Design notes: fitting a small binder to a nucleotidyl transferase domain

The target is a polymerase nucleotidyl transferase domain-containing protein from a candidate-phyla bacterium.

Target sequence: MTYKALSTFSNKIKTQADYIMESTNLVSTLEEFGEVLVHGSYPLDIMYSADIDIVVTAEDIRAVSLNAFKTLIELRQFQKFEYGDFVKFRRENRPQGYIIVLKTTVEDIKWEIEIWFLTSSVKEYNNFQWLKERINASARKKILEAKHLREVTGKTKHQLSSYELYKQILS

Starting binder: MSESERKVVALLIALAERFLDFPDVESFEFDEDEDDGSLIIPIEYENIDPEIKARLEELVEEAEREFREARR

The structures and the binding outcomes below are all computed: treat them as a prediction model's reasonable guesses, not as laboratory measurements.

Phenylalanine 28 to alanine: keep or toss, binding-wise? In the starting design, Phe28 sits on the binder's first strand. Its side chain packs against the target's Phe69 and Tyr83, and its backbone hydrogen-bonds with the backbone of Tyr83.

Toss; predicted binding worsens by a large margin, and the starting design remains the best so far. Ala28 keeps the backbone hydrogen bond but loses both packing contacts. The likely reason is size: a methyl group is too small to stand in for an aromatic ring here.

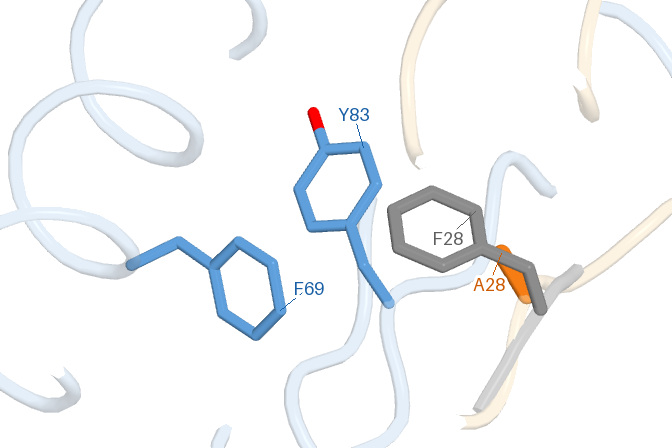
Phenylalanine 28 to alanine, with the old side chain in gray, the new one in orange and the target's Phe69 and Tyr83 in blue. Throughout, dashed lines are the polar contacts of just the one model drawn; the text counts only contacts that most of the models share.

In the computational model, does glutamate 32 to histidine tighten or loosen the complex with the target? Glu32, further along the same binder strand, forms a salt bridge with the target's Arg76. It also packs on the target's Gln79 and pairs with it backbone to backbone.

It loosens the complex, plainly though not drastically, so the best design so far stays as it was. His32 keeps only the backbone pairing. Histidine lacks glutamate's negative charge, which probably matters beside a target arginine.

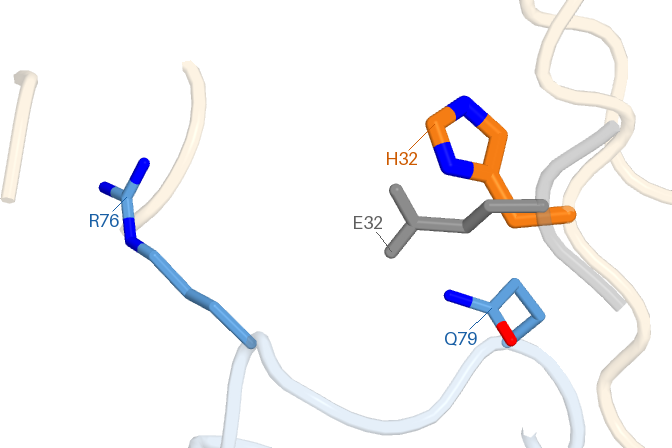
Glutamate 32 to histidine, shown with the target's Arg76 and Gln79.

Does the pair proline 23 to lysine and serine 27 to leucine improve predicted binding to the target? Pro23 lies in a binder loop, where its backbone hydrogen-bonds to the target's Lys88. Ser27, on the first strand, only grazes the target's Glu82, Tyr83 and Gly84.

No, the prediction is that it makes binding much worse, and the best design so far is kept. The model finds no dependable placement for this variant, so there are no new contacts to interpret. A lysine at 23 would bring positive charge near the target's Lys88, which may contribute, but the two replacements can't be separated.

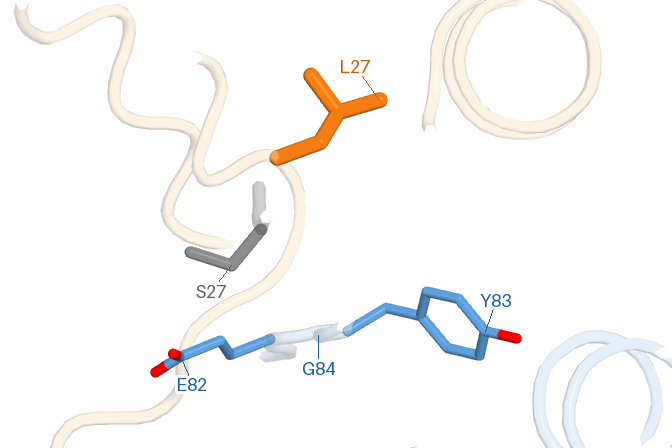
Serine 27 to leucine, laid onto the earlier design's pose, with the target's Glu82, Tyr83 and Gly84.

Categorise isoleucine 13 to glutamate together with glutamate 29 to tyrosine: affinity-enhancing, affinity-reducing, or affinity-neutral, as predicted? Ile13, on the binder's first helix, packs on the target's Lys70 and Glu74. Glu29, on the strand, packs on the target's Glu82 despite the matching charge, and forms a salt bridge with the target's Lys103.

Affinity-reducing, by prediction, and to a plain degree; neither replacement is carried forward. Glu13 touches the target's Lys70 and Ile73 but now sits close to Glu74, another negative charge. Tyr29 still packs on Glu82 without the bridge to Lys103. Repulsion at 13 is a plausible part of the cost, though the pair was only tried together.

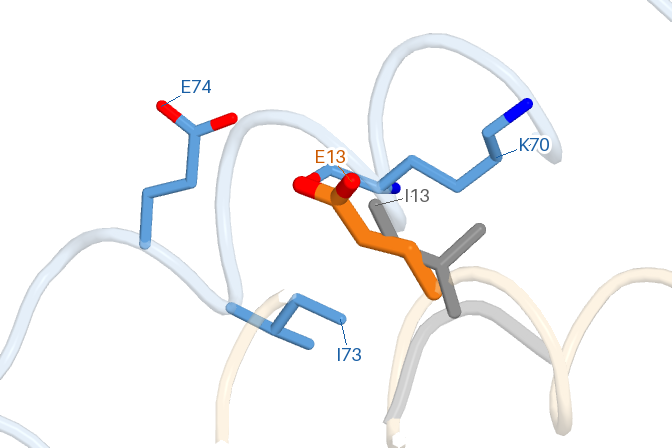
Isoleucine 13 to glutamate, beside the target's Lys70, Ile73 and Glu74.

Would you kindly say whether the variant with aspartate 31 to glutamine and glutamate 34 to arginine is a gain or a loss for predicted binding? Asp31, on the binder's strand, packs on the target's Lys80. Glu34, in the loop that follows, has only a faint contact with the target's Thr105.

Seemingly neither; the model calls it a wash, and the best design so far stands. Gln31 still packs on Lys80. The side chain of Arg34 hydrogen-bonds to the backbone of the target's Phe78 and packs on Gln79. These extra contacts bring no predicted benefit, perhaps because this edge of the interface carries little weight.

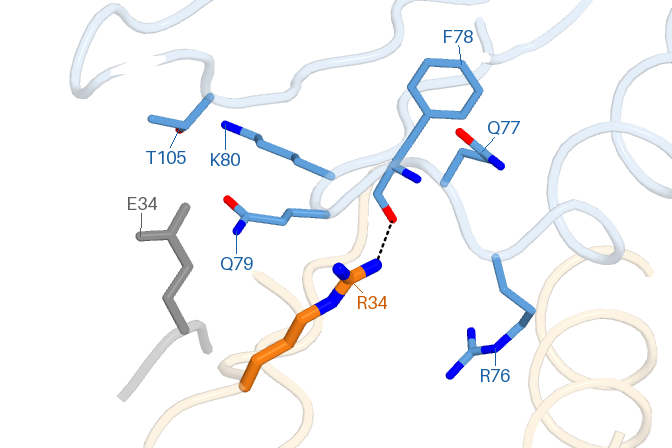
Glutamate 34 to arginine, among the target's Arg76, Gln77, Phe78, Gln79, Lys80 and Thr105.

Is the binder predicted to bind better or worse after leucine 12 to glutamate? Leu12, on the first helix, packs on the target's Ile73.

Neither; it should be similar, according to the model, and the best design so far is unchanged. Glu12 still packs on Ile73 and adds a salt bridge with the target's Arg76. Meanwhile the binder's Glu32 loses its own bridge to Arg76 and its backbone pairing with the target's Gln79. The gain and the losses may roughly cancel.

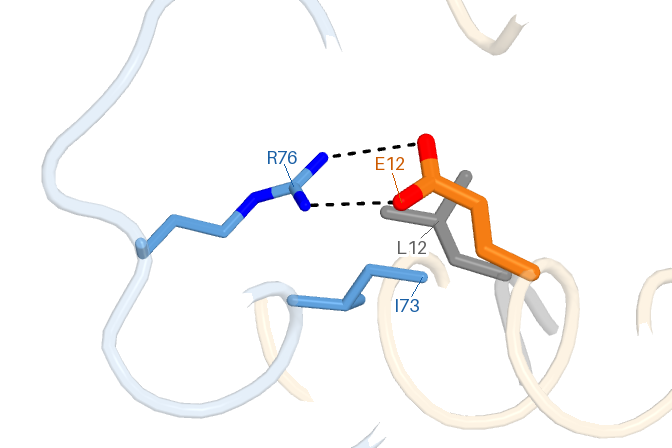
Leucine 12 to glutamate, with the target's Ile73 and Arg76.

Aspartate 24 to leucine: keep or toss, binding-wise? Asp24 belongs to the loop between the binder's first helix and first strand, and makes only slight contact with the target's Phe89.

Toss; binding is predicted to worsen greatly, and Asp24 stays in the best design so far. Leu24 has the same slight contact with Phe89, and the binder's Asp21 even picks up a salt bridge with the target's Arg62. The contacts don't explain this drop.

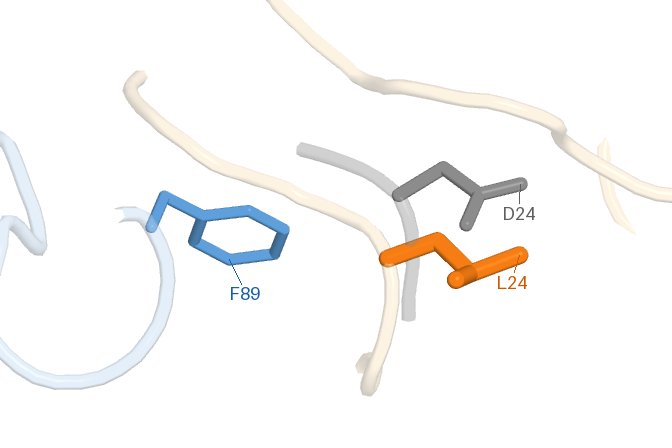
Aspartate 24 to leucine, near the target's Phe89.

In the computational model, does valine 25 to threonine with phenylalanine 28 to methionine tighten or loosen the complex with the target? Val25, in the loop, lightly touches the target's Phe89. Phe28 still packs on the target's Phe69 and Tyr83 and pairs with Tyr83 through its backbone.

It loosens the complex severely, and the best design so far is retained. No trustworthy pose emerges, so the new contacts are unknown. Methionine is greasy but not aromatic, which may suit this spot poorly; the threonine could also share the blame.

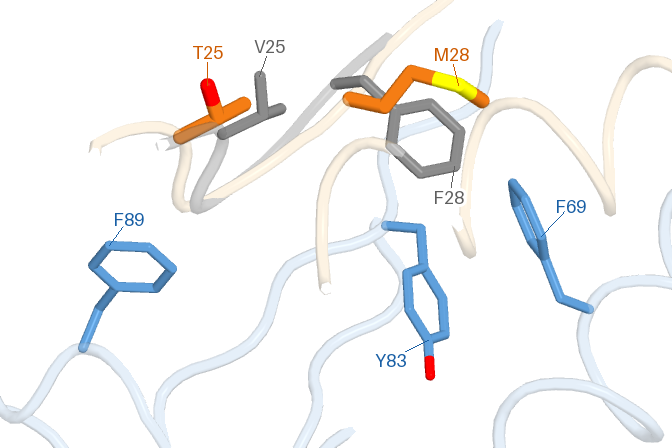
Valine 25 to threonine and phenylalanine 28 to methionine, with the target's Phe69, Tyr83 and Phe89.

Does glutamate 5 to glutamine with glutamate 29 to valine improve predicted binding to the target? Glu5, on the first helix, has no steady contact with the target. Glu29 packs on the target's Glu82, a like charge, and bridges to the target's Lys103.

Yes, the model predicts a plain improvement, and both replacements carry forward in a new best design. Gln5 now packs on the target's Arg76, while Val29 packs on Lys80 and Glu82. Removing a negative charge from beside Glu82 probably helps, even at the price of the Lys103 bridge, but the pair shares the credit.

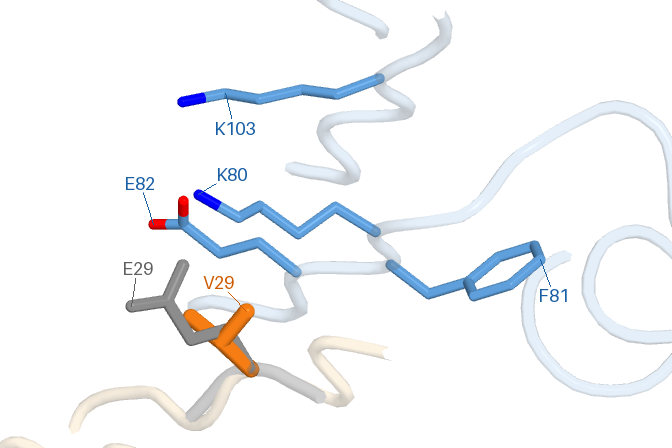
Glutamate 29 to valine, with the target's Lys80, Phe81, Glu82 and Lys103.

Categorise phenylalanine 28 to leucine: affinity-enhancing, affinity-reducing, or affinity-neutral, as predicted? In the new best design, Phe28 keeps its packing on the target's Phe69 and Tyr83 and its backbone pairing with Tyr83.

Affinity-reducing, by a large predicted margin, so the best design so far keeps its phenylalanine. Leu28 holds the backbone pairing but loses the packing on both aromatic residues. Leucine is greasy, yet it has no ring, and that seems to be what is missed.

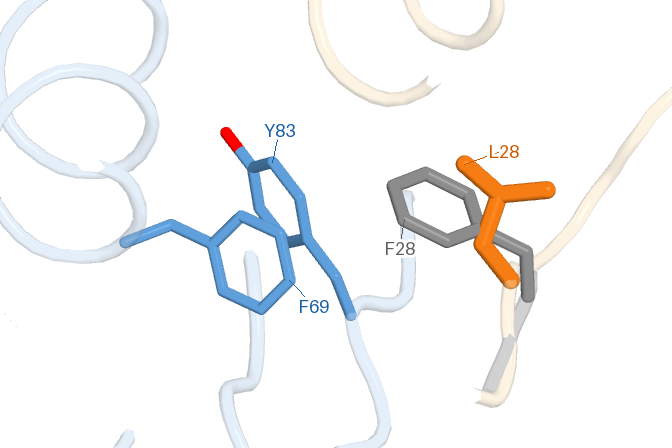
Phenylalanine 28 to leucine, with the target's Phe69 and Tyr83.

Would you kindly say whether the isoleucine 13 to lysine variant is a gain or a loss for predicted binding? In the best design so far, Ile13 packs on the target's Lys70 from the binder's first helix.

Seemingly a gain, and a plain one in the model's estimate, so Lys13 joins Gln5 and Val29 in a new best design. Lys13 packs on the target's Lys70 and Glu74 and forms a salt bridge with Glu74. That attraction between opposite charges is the likely source of the improvement.

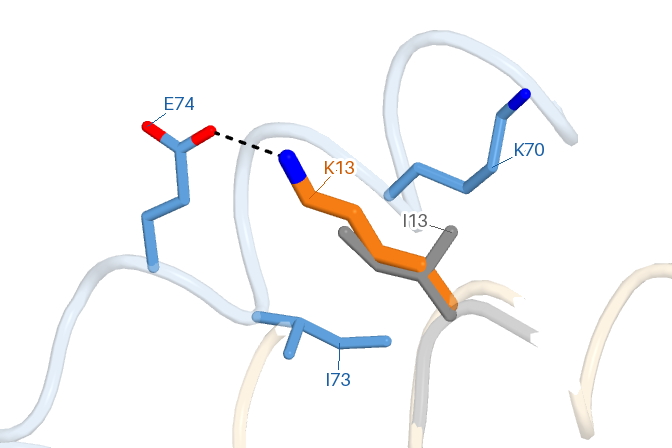
Isoleucine 13 to lysine, beside the target's Lys70, Ile73 and Glu74.

Is the binder predicted to bind better or worse after valine 9 to glutamate and glutamate 32 to alanine? Val9, on the first helix, packs on the target's Ile73, Glu74 and Arg76. Glu32 has its salt bridge with Arg76 and its backbone pairing with the target's Gln79.

Much worse, apparently, on the model's reckoning; the best design so far is untouched. The predicted pose is too uncertain to read contacts from. Glutamate at 9 would set a negative charge near the target's Glu74, and alanine at 32 gives up the charge that meets Arg76. Either could hurt, and this round doesn't tell them apart.

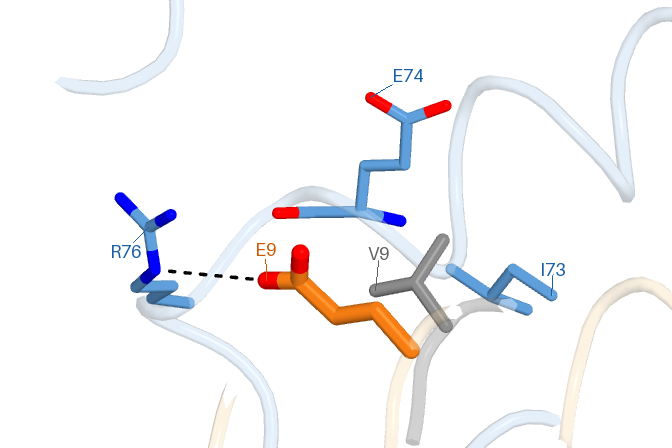
Valine 9 to glutamate, with the target's Ile73, Glu74 and Arg76.

Leucine 20 to lysine with serine 27 to glycine: keep or toss, binding-wise? Leu20, on the first helix, packs on the target's Arg62, Leu66 and Tyr83, and its backbone hydrogen-bonds to Arg62. Ser27 lightly touches the target's Tyr83 and Gly84.

Toss; binding is predicted to be far worse, and the best design so far holds. Lys20 still packs on Leu66 and hydrogen-bonds to the target's Asn67, but it loses Arg62 and Tyr83 and sits near Lys70, a like charge. Gly27 touches what Ser27 did. A charged side chain in a greasy spot is the likelier problem, though not an isolated one.

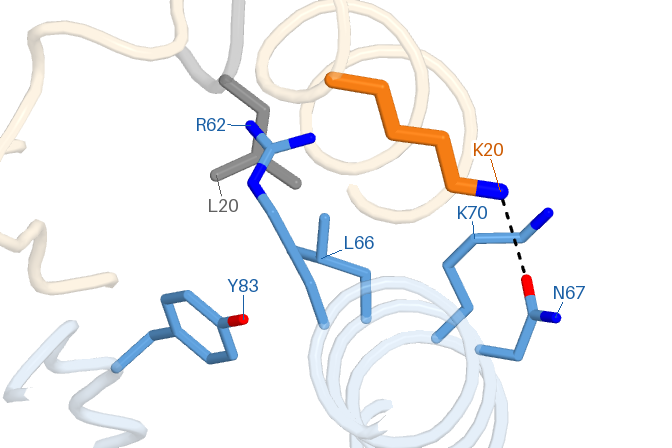
Leucine 20 to lysine, with the target's Arg62, Leu66, Asn67, Lys70 and Tyr83.

In the computational model, does glutamate 17 to histidine with glutamate 32 to lysine tighten or loosen the complex with the target? Glu17, on the first helix, packs on the target's Lys70 and forms a salt bridge with it. Glu32 does the same sort of job on the strand, bridging to Arg76.

It loosens the complex greatly, and both glutamates remain in the best design so far. His17 only brushes the target's Leu66. Lys32 gains plenty: its side chain hydrogen-bonds to the backbone of the target's Ile73, Leu75 and Phe78, and it packs on Gln79 and Phe81. Even so, two salt bridges are gone, which may outweigh the new contacts.

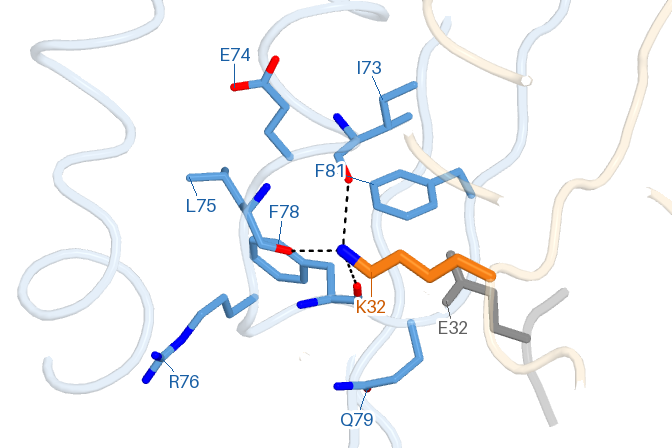
Glutamate 32 to lysine, with the target's Ile73, Glu74, Leu75, Arg76, Phe78, Gln79 and Phe81.

Does leucine 20 to proline with glutamate 26 to glutamine improve predicted binding to the target? Leu20 has the packing and backbone contacts already described. Glu26, at the start of the first strand, packs on the target's Phe86 and Phe89, bridges to Arg91 and pairs with Asp85 through its backbone.

No, the model expects much worse binding, and the best design so far is kept. It offers no reliable pose to examine. Proline tends to disrupt helices, and glutamine has no charge to offer Arg91; either or both may be responsible.

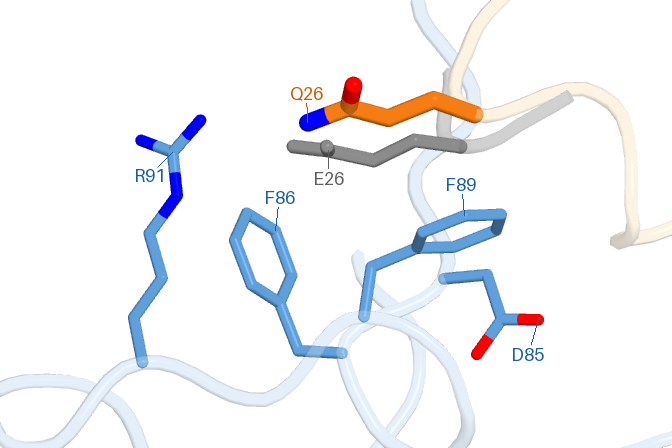
Glutamate 26 to glutamine, with the target's Asp85, Phe86, Phe89 and Arg91.

The overall best is therefore the starting design with Gln5, Lys13 and Val29, and its predicted binding is far better than the original's.

Final binder: MSESQRKVVALLKALAERFLDFPDVESFVFDEDEDDGSLIIPIEYENIDPEIKARLEELVEEAEREFREARR

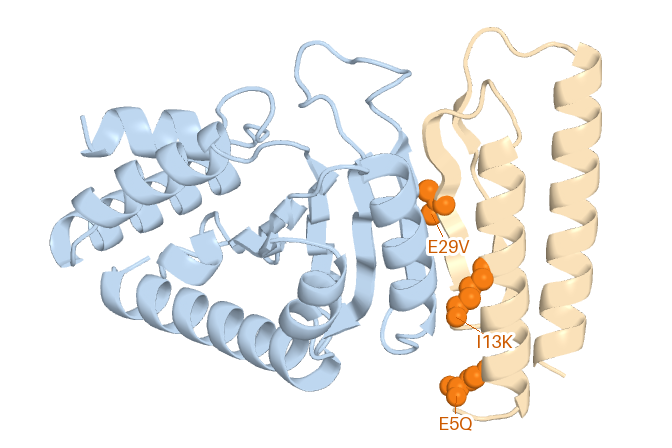
The whole final complex, with the target in pale blue, the binder in pale orange and the side chains that differ from the start as orange spheres.

What does this target want from a binder? The predictions favor an aromatic side chain at position 28, against the target's Phe69 and Tyr83: alanine and leucine each fare much worse there alone, and methionine does so in company. Position 20 appears to want a greasy, helix-friendly residue such as leucine, though both replacements there came with partners.

Around this core, charge should complement the target. Lysine at 13 suits Glu74, while glutamate there did poorly in a pair. Glutamate at 32 suits Arg76: histidine alone is predicted to be worse, and alanine and lysine fared badly in pairs. Glutamates at 17 and 26 look worth keeping for Lys70 and Arg91, but neither was tested alone. Valine at 29 seems to suit the strand beside Glu82, with credit shared with Gln5.

Positions 12, 31 and 34 look more forgiving. Aspartate 24 is best left alone, even though its contacts don't show why. Above all, the predictions favor avoiding like charges placed together, keeping the aromatic at 28, and not counting new contacts as proof of stronger binding.